# Tuning a minibinder against a putative GTPase from Luteimonas sp.

The target is a putative GTPase from Luteimonas sp., or possibly one domain of it.

Target sequence: MTYSALTGTGIDALWQKILDHRTAMNASGEFAGRRREQQVKWMWSMLEQRMMARLRADASVRAKVKRIEAEVADGRITPALAAEQIADMLK

Starting binder: SPDLSDDEEFMLRMIVRSQLDDAKDEVDEAIKDIEAEAEEKGLSEDEIMAKIVSPGTPAVDDALDKIIKFFQ

Predicted complex (target, then binder):
């Protein structure tokens, strides 16, 4: 019985992509020697994607990001610099 | 959910990466703990993913809360 990809949620789709990648690594025959490093990288990427999915779904995040983007569109600041300044404020 | 523009996606991803980098040591330890548990108990890929997704690591949850609160 196979599921998750049929639900249509962003989390299910991300989960399925991670499972597909791991299956491809097994098929390549390289799994034993470098498996730990790749598993850690994929778990780290999964955490990032989880946070992104949560932030995309948050109405307050979407509303405020539009306001910050207006300053970027005016050419006053780059998206990268805006993100760094916001991240510094969160410290 | 509605799609974010490319610029909005980029900005959000940079914020997320900055927060994960600030908590790097704690996130690395949490990932190693999940990996060690998975090997010890013989967890399947589905079980590993469930542990990563729900519940998340404390350091990741704290960073996410800070980001969400900033945008509120």
């Amino acid at each position: 019985m196979t599921y998750s990809a049929l639900t249509g949620t962003g989390i299910d789709a991300l989960w399925q992509k991670i499972l597909d990648h791991r299956t491809a690594m097994n098929a390549s025959g390289e799994f034993a020697g470098r498996r730990r490093e790749q598993q850690v990288k994929w778990m780290w990427s999964m955490l990032e994607q989880r946070m992104m999915a949560r932030l995309r779904a948050d109405a307050s995040v979407r509303a405020k990001v539009k306001r910050i983007e207006a300053e970027v569109a005016d050419g006053r600041i780059t998206p990268a610099l805006a993100a760094e300044q916001i991240a510094d404020m969160l410290k | 959910s509605p799609d974010l523009s490319d610029d909005e996606e980029f900005m959000l991803r940079m914020i997320v990466r900055s927060q994960l980098d600030d908590a790097k040591d704690e996130v690395d330890e949490a990932i190693k703990d999940i990996e060690a548990e998975a090997e010890e108990k013989g967890l399947s890929e589905d079980e590993i993913m469930a542990k990563i997704v729900s519940p998340g690591t404390p350091a990741v949850d704290d960073a996410l809360d800070k980001i969400i609160k900033f945008f509120q």

Every structure here is computed, and every effect on binding is a judgment from a modelled interface, not a measurement.

## 1. A50G

We begin in the binder's second helix with A50G. The alanine has no lasting contact with the target.

The mutation is predicted to be harmless but brings no gain, so the starting design remains our incumbent, the best so far. Glycine makes no lasting contact either, which probably explains the indifference.

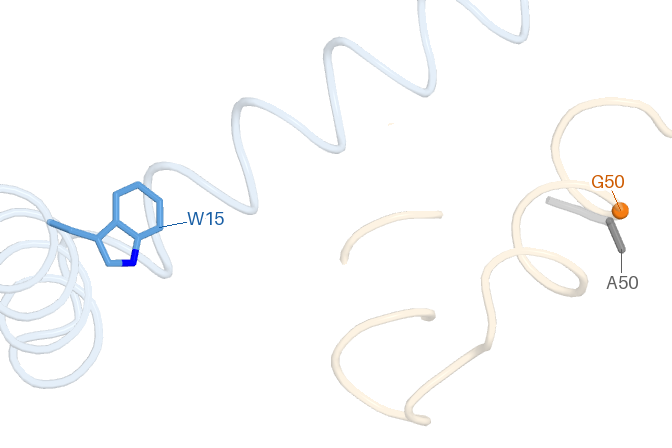
A50G is shown with target W15, with the old side chain in gray, the new one in orange and target residues in blue. Here and below, any dashes link polar atoms that lie close in one sampled model; the discussion ignores those that don't recur across predictions.

## 2. E8W, I15Y and V16T

Now take three mutations in the binder's first helix: E8W, I15Y and V16T. E8 lies against target V65 and E69, I15 against A83 and I86, and V16 against E48, M51 and M52.

The calculation strongly disfavors this mutant, and we drop it. The model cannot place it reliably, so we have no new contacts to read. Two bulky rings and a polar threonine may spoil a largely nonpolar fit, but we cannot single out a culprit.

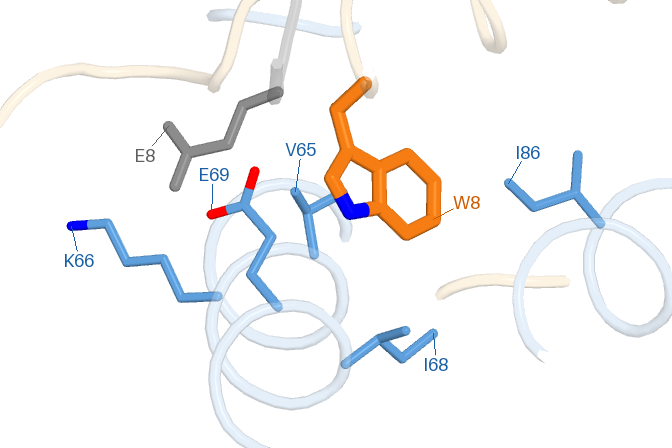
E8W is shown with target V65, K66, I68, E69 and I86.

## 3. K24R

K24R exchanges one positive side chain for another in the first helix, where the lysine rests on target W44.

This one scores level with the incumbent, which stays. Arginine only grazes W44, suggesting that little depends on close packing here.

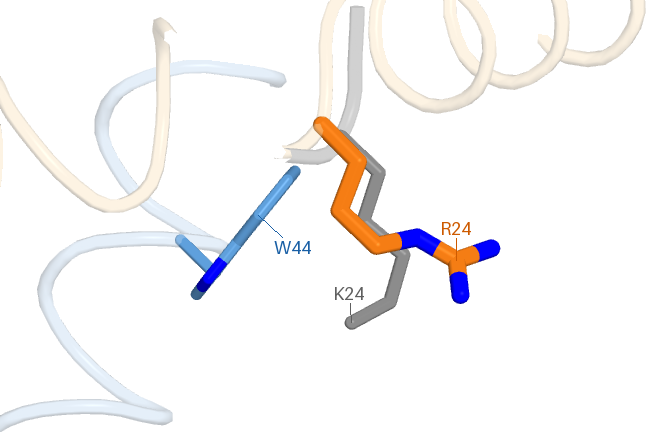
K24R appears beside target W44.

## 4. L12Y

With L12Y we come to a first-helix leucine nestled among target M52, L55 and V61.

The substitution is predicted to be severely damaging and is discarded. Tyrosine keeps M52 and V61 and reaches R56 and V65, but loses L55. Binder I68 also comes away from L55. A rigid ring with a polar tip seems a poor match for this hydrophobic patch.

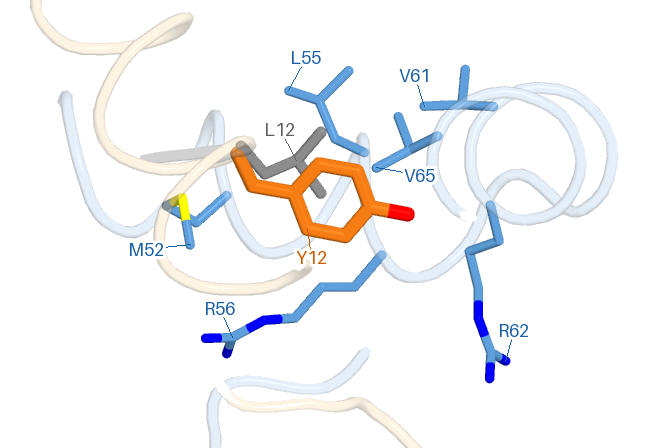
L12Y is drawn with target M52, L55, R56, V61, R62 and V65.

## 5. G56A and F71L

Here G56A and F71L arrive together in the second helix. The glycine has no persistent partner, while the phenylalanine sits against target V61, K64 and V65.

The pair is computed to be favorable, and this mutant becomes the incumbent. A56 now packs against target M43 and W44, while L71 keeps V61 and K64 but loses V65. Alanine adds a nonpolar methyl group and suits a helix better than glycine, so it is a plausible source of the gain, though this mutant cannot separate the two mutations.

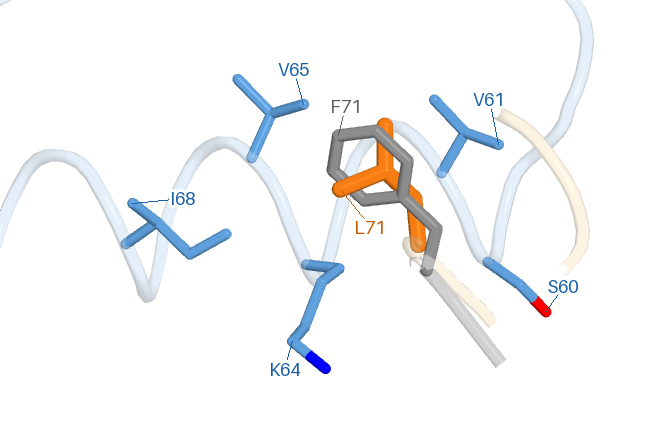
F71L is shown with target S60, V61, K64, V65 and I68.

## 6. E8G, S54A and V60A

Next come E8G in the first helix, and S54A and V60A in the second. In the incumbent, E8 touches target V65, K66 and E69, forming a salt bridge with K66. S54 brushes target I11, and V60 contacts L6, W44, L47 and M51.

The trio scores above the incumbent, and we carry all three forward. G8 only skims V65 and E69, A54 has no regular partner, and A60 keeps just L47. However, binder S5 gains hydrogen bonds to target E69. Removing a glutamate beside that acidic residue may let the binder's N-terminal loop settle in, although the credit belongs to the set.

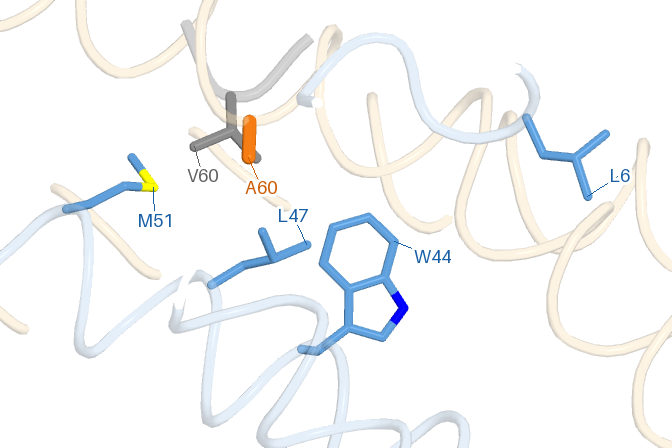
V60A is shown with target L6, W44, L47 and M51.

## 7. I15T, L64V and I68Y

Consider I15T in the first helix, with L64V and I68Y in the second. I15 covers target A83 and I86, L64 lies on M51, R54 and L55, and I68 lightly touches L55, D58 and V61.

Together they are predicted to be harmful, so the incumbent holds. Y68 packs more firmly against its three neighbors, but T15 loses A83 and V64 loses R54. Shrinking two hydrophobic side chains, and making one polar, may cost more than the tyrosine returns.

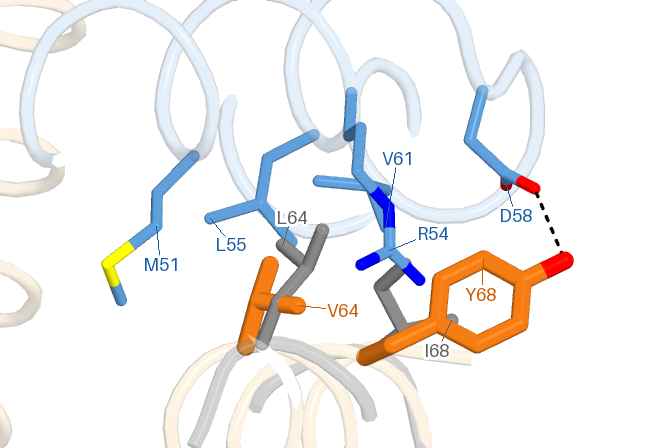
L64V and I68Y appear with target M51, R54, L55, D58 and V61.

## 8. M14K and E35D

M14K and E35D both fall in the first helix. The methionine lies over target A80 and A83, and the glutamate pairs with R36.

The calculation neither favors nor disfavors them, and we keep neither. K14 still touches A83, presumably through its hydrocarbon stem, and D35 preserves the salt bridge. Each seems to do enough of the old job.

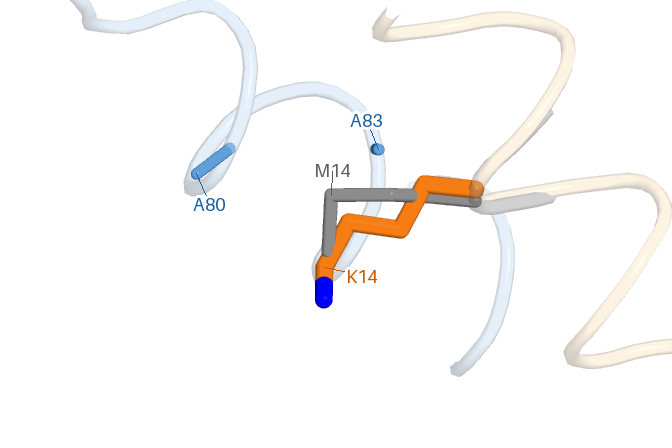
M14K is drawn with target A80 and A83.

## 9. M11A and K24I

Staying in that helix, we have M11A and K24I. M11 reaches target V65, I68, A82 and A83, while K24 leans on W44.

Both together are predicted to be tolerated, with no gain to displace the incumbent. I24 keeps W44, but A11 trades all the methionine's partners for P79. The contacts do not readily explain why that loss costs so little.

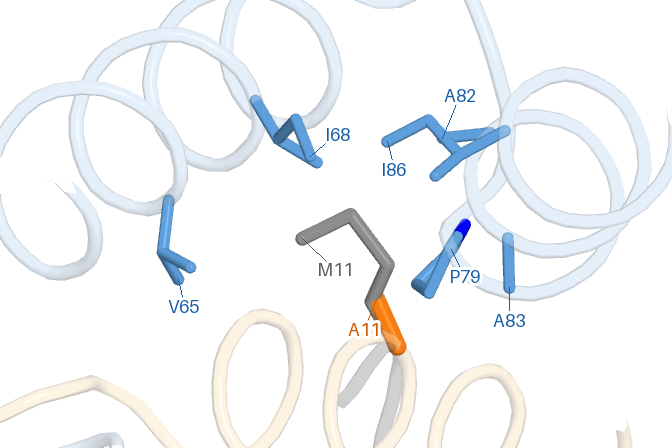
M11A is shown with target V65, I68, P79, A82, A83 and I86.

## 10. M14F and L64M

M14F and L64M alter one hydrophobic residue in each helix. M14 contacts target A80 and A83, and L64 contacts M51, R54 and L55.

We get a computed tie, so the incumbent stands. F14 shifts to A83, E84 and A87, while M64 retains all the leucine's partners. Methionine apparently has enough reach to stand in for leucine here.

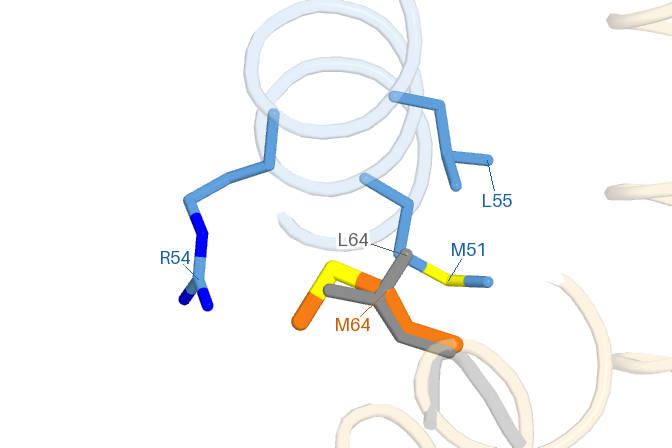
L64M appears with target M51, R54 and L55.

## 11. E35D

Now we see E35D alone, shortening the binder glutamate that forms a salt bridge with target R36.

It is predicted to be harmless, without improving on the incumbent, and is set aside. Aspartate makes the same bridge, so either length of acidic side chain appears to serve.

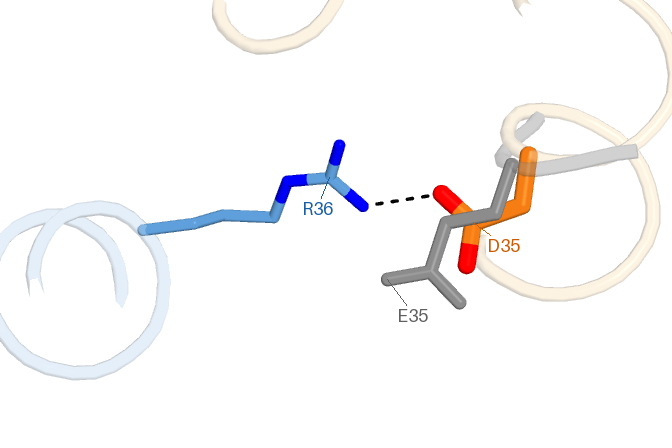
E35D is drawn beside target R36.

## 12. D3Q, E9W and I68M

This mutant combines D3Q in the N-terminal loop, E9W in the first helix and I68M in the second. D3 has a backbone hydrogen bond with target K66, E9 forms a salt bridge with R56, and I68 grazes L55, D58 and V61.

The combination is computed to be unfavorable, and we leave it behind. Q3 keeps the hydrogen bond and M68 packs more closely, but W9 lies against R56 with no charge to pair with it. Losing acidic groups near the target's basic residues is one possible cause.

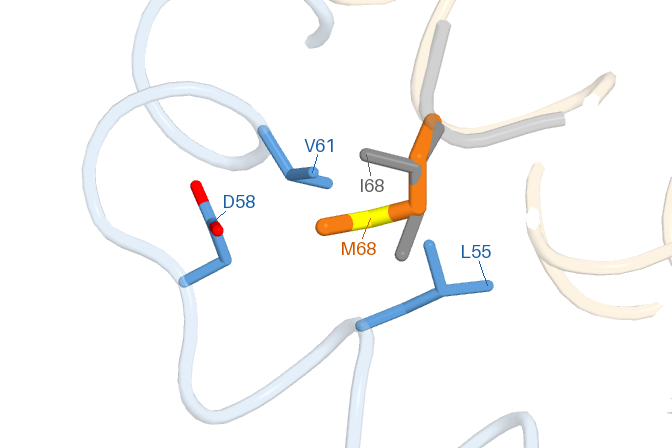
I68M is shown with target L55, D58 and V61.

## 13. G8E, M14E and V53T

G8E and M14E in the first helix come with V53T in the second. G8 skims target V65 and E69, M14 covers A80 and A83, and V53 touches M43.

This mutant scores below the incumbent and is dropped. T53 keeps M43, while E14 hardly reaches A83. E8 regains its salt bridge with target K66, but binder S5 loses its hydrogen bonds to E69. That mirrors mutant 6 and suggests that glutamate at position 8 disturbs the loop, though the other mutations may contribute.

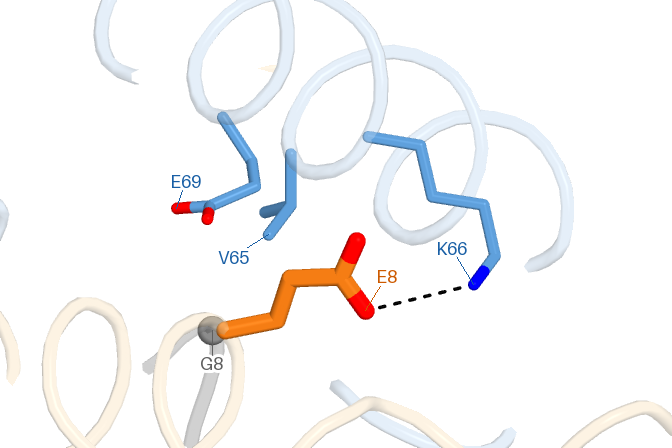
G8E appears with target V65, K66 and E69.

## 14. L71F

L71F restores the original residue near the binder's C terminus, where leucine currently touches target V61 and K64.

The reversal is predicted to be advantageous, giving us a new incumbent. Phenylalanine keeps both partners and adds V65 and I86, probably filling this hydrophobic site more completely. Because the mutation comes alone, we can credit it. It also hints that G56A drove the gain in mutant 5, although the background has since changed.

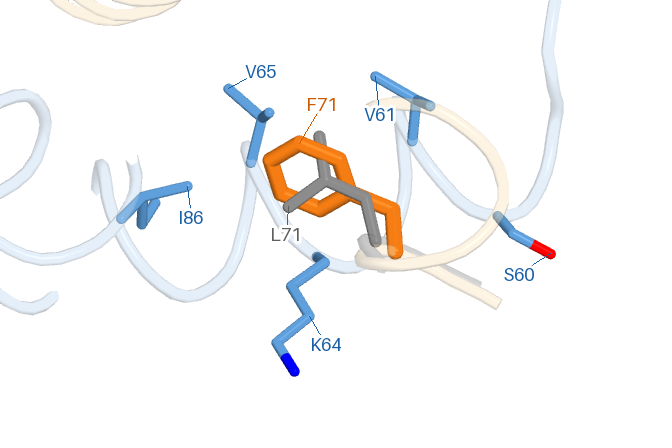
L71F is drawn with target S60, V61, K64, V65 and I86.

## 15. A23R, A60K and Q72E

A23R, A60K and Q72E each introduce a charge. A23 in the first helix brushes target W44, A60 in the second rests on L47, and the terminal Q72 makes glancing contact with D58 and S60.

The calculation disfavors the set, and the incumbent remains. R23 finds no stable partner, K60 lies against L47 and M51, and E72 gains a backbone hydrogen bond with K64. Pressing a charged lysine onto nonpolar surface could be costly, but that mutation is not isolated.

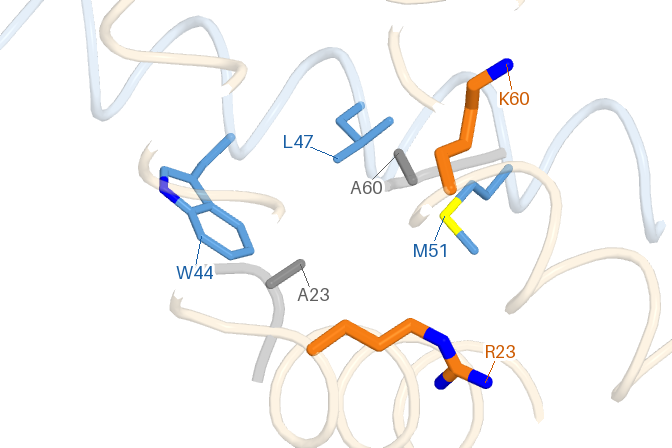
A60K and A23R are shown with target W44, L47 and M51.

## 16. L12A, E45Y and V53I

Take L12A in the first helix, with E45Y and V53I in the second. L12 contacts target M52, L55, V61 and V65, E45 pairs with R36, and V53 sits on M43.

These are predicted to be damaging as a group and are not kept. A12 retains only M52, Y45 touches R36 without a salt bridge, and I53 still meets M43. Either the lost packing or the lost charge pair could be responsible. Taken with mutant 4, this suggests that position 12 prefers a medium-sized hydrophobic residue.

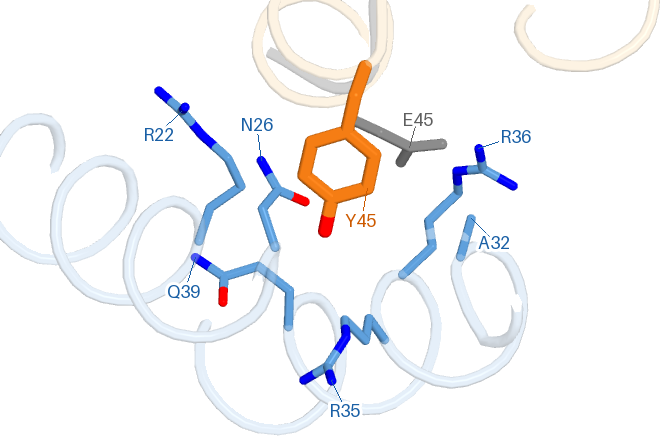
E45Y is shown, with the old binder overlaid on the new pose, beside target R22, N26, A32, R35, R36 and Q39.

## The resulting design

The best design is mutant 14: SPDLSDDGEFMLRMIVRSQLDDAKDEVDEAIKDIEAEAEEKGLSEDEIMAKIVAPATPAADDALDKIIKFFQ

It differs from the start by E8G, S54A, G56A and V60A. It scores far above the starting binder, and its interface is modelled with confidence.

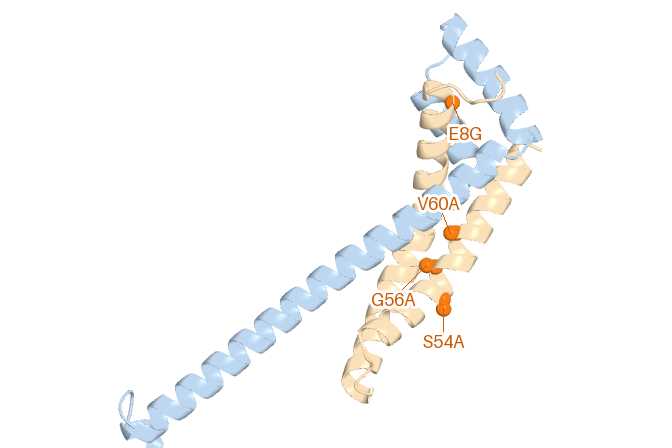
The whole final complex is shown with the target in pale blue, the binder in pale orange and the side chains that differ from the start as orange spheres.

## What this target wants

The predictions favor a hydrophobic core of well-fitted side chains. The clearest cases are binder L12, against target M52, L55, V61 and V65, and binder F71, against V61, K64, V65 and I86. With less direct evidence, they favor I15 on target A83 and I86, leucine or methionine at 64 on M51, R54 and L55, and small alanines at 56 and 60 facing M43, W44 and L47.

Around that core, the best model pairs acidic side chains with target arginines: E9 with R56, E35 and E45 with R36, and D61 with R50 and R54. Glycine at binder position 8 appears to leave room for S5 to bond with target E69. Binder positions 11, 14, 24 and 50 tolerate some variation.

The calculations argue most clearly against tyrosine at 12 and for phenylalanine over leucine at 71. More tentatively, they discourage alanine at 12, polar groups at 15, lysine at 60, glutamate at 8, and aromatic replacements for the acids at 9 and 45. Extra contact alone does not ensure better predicted binding, since both mutants that pack more firmly at position 68 score below their incumbent.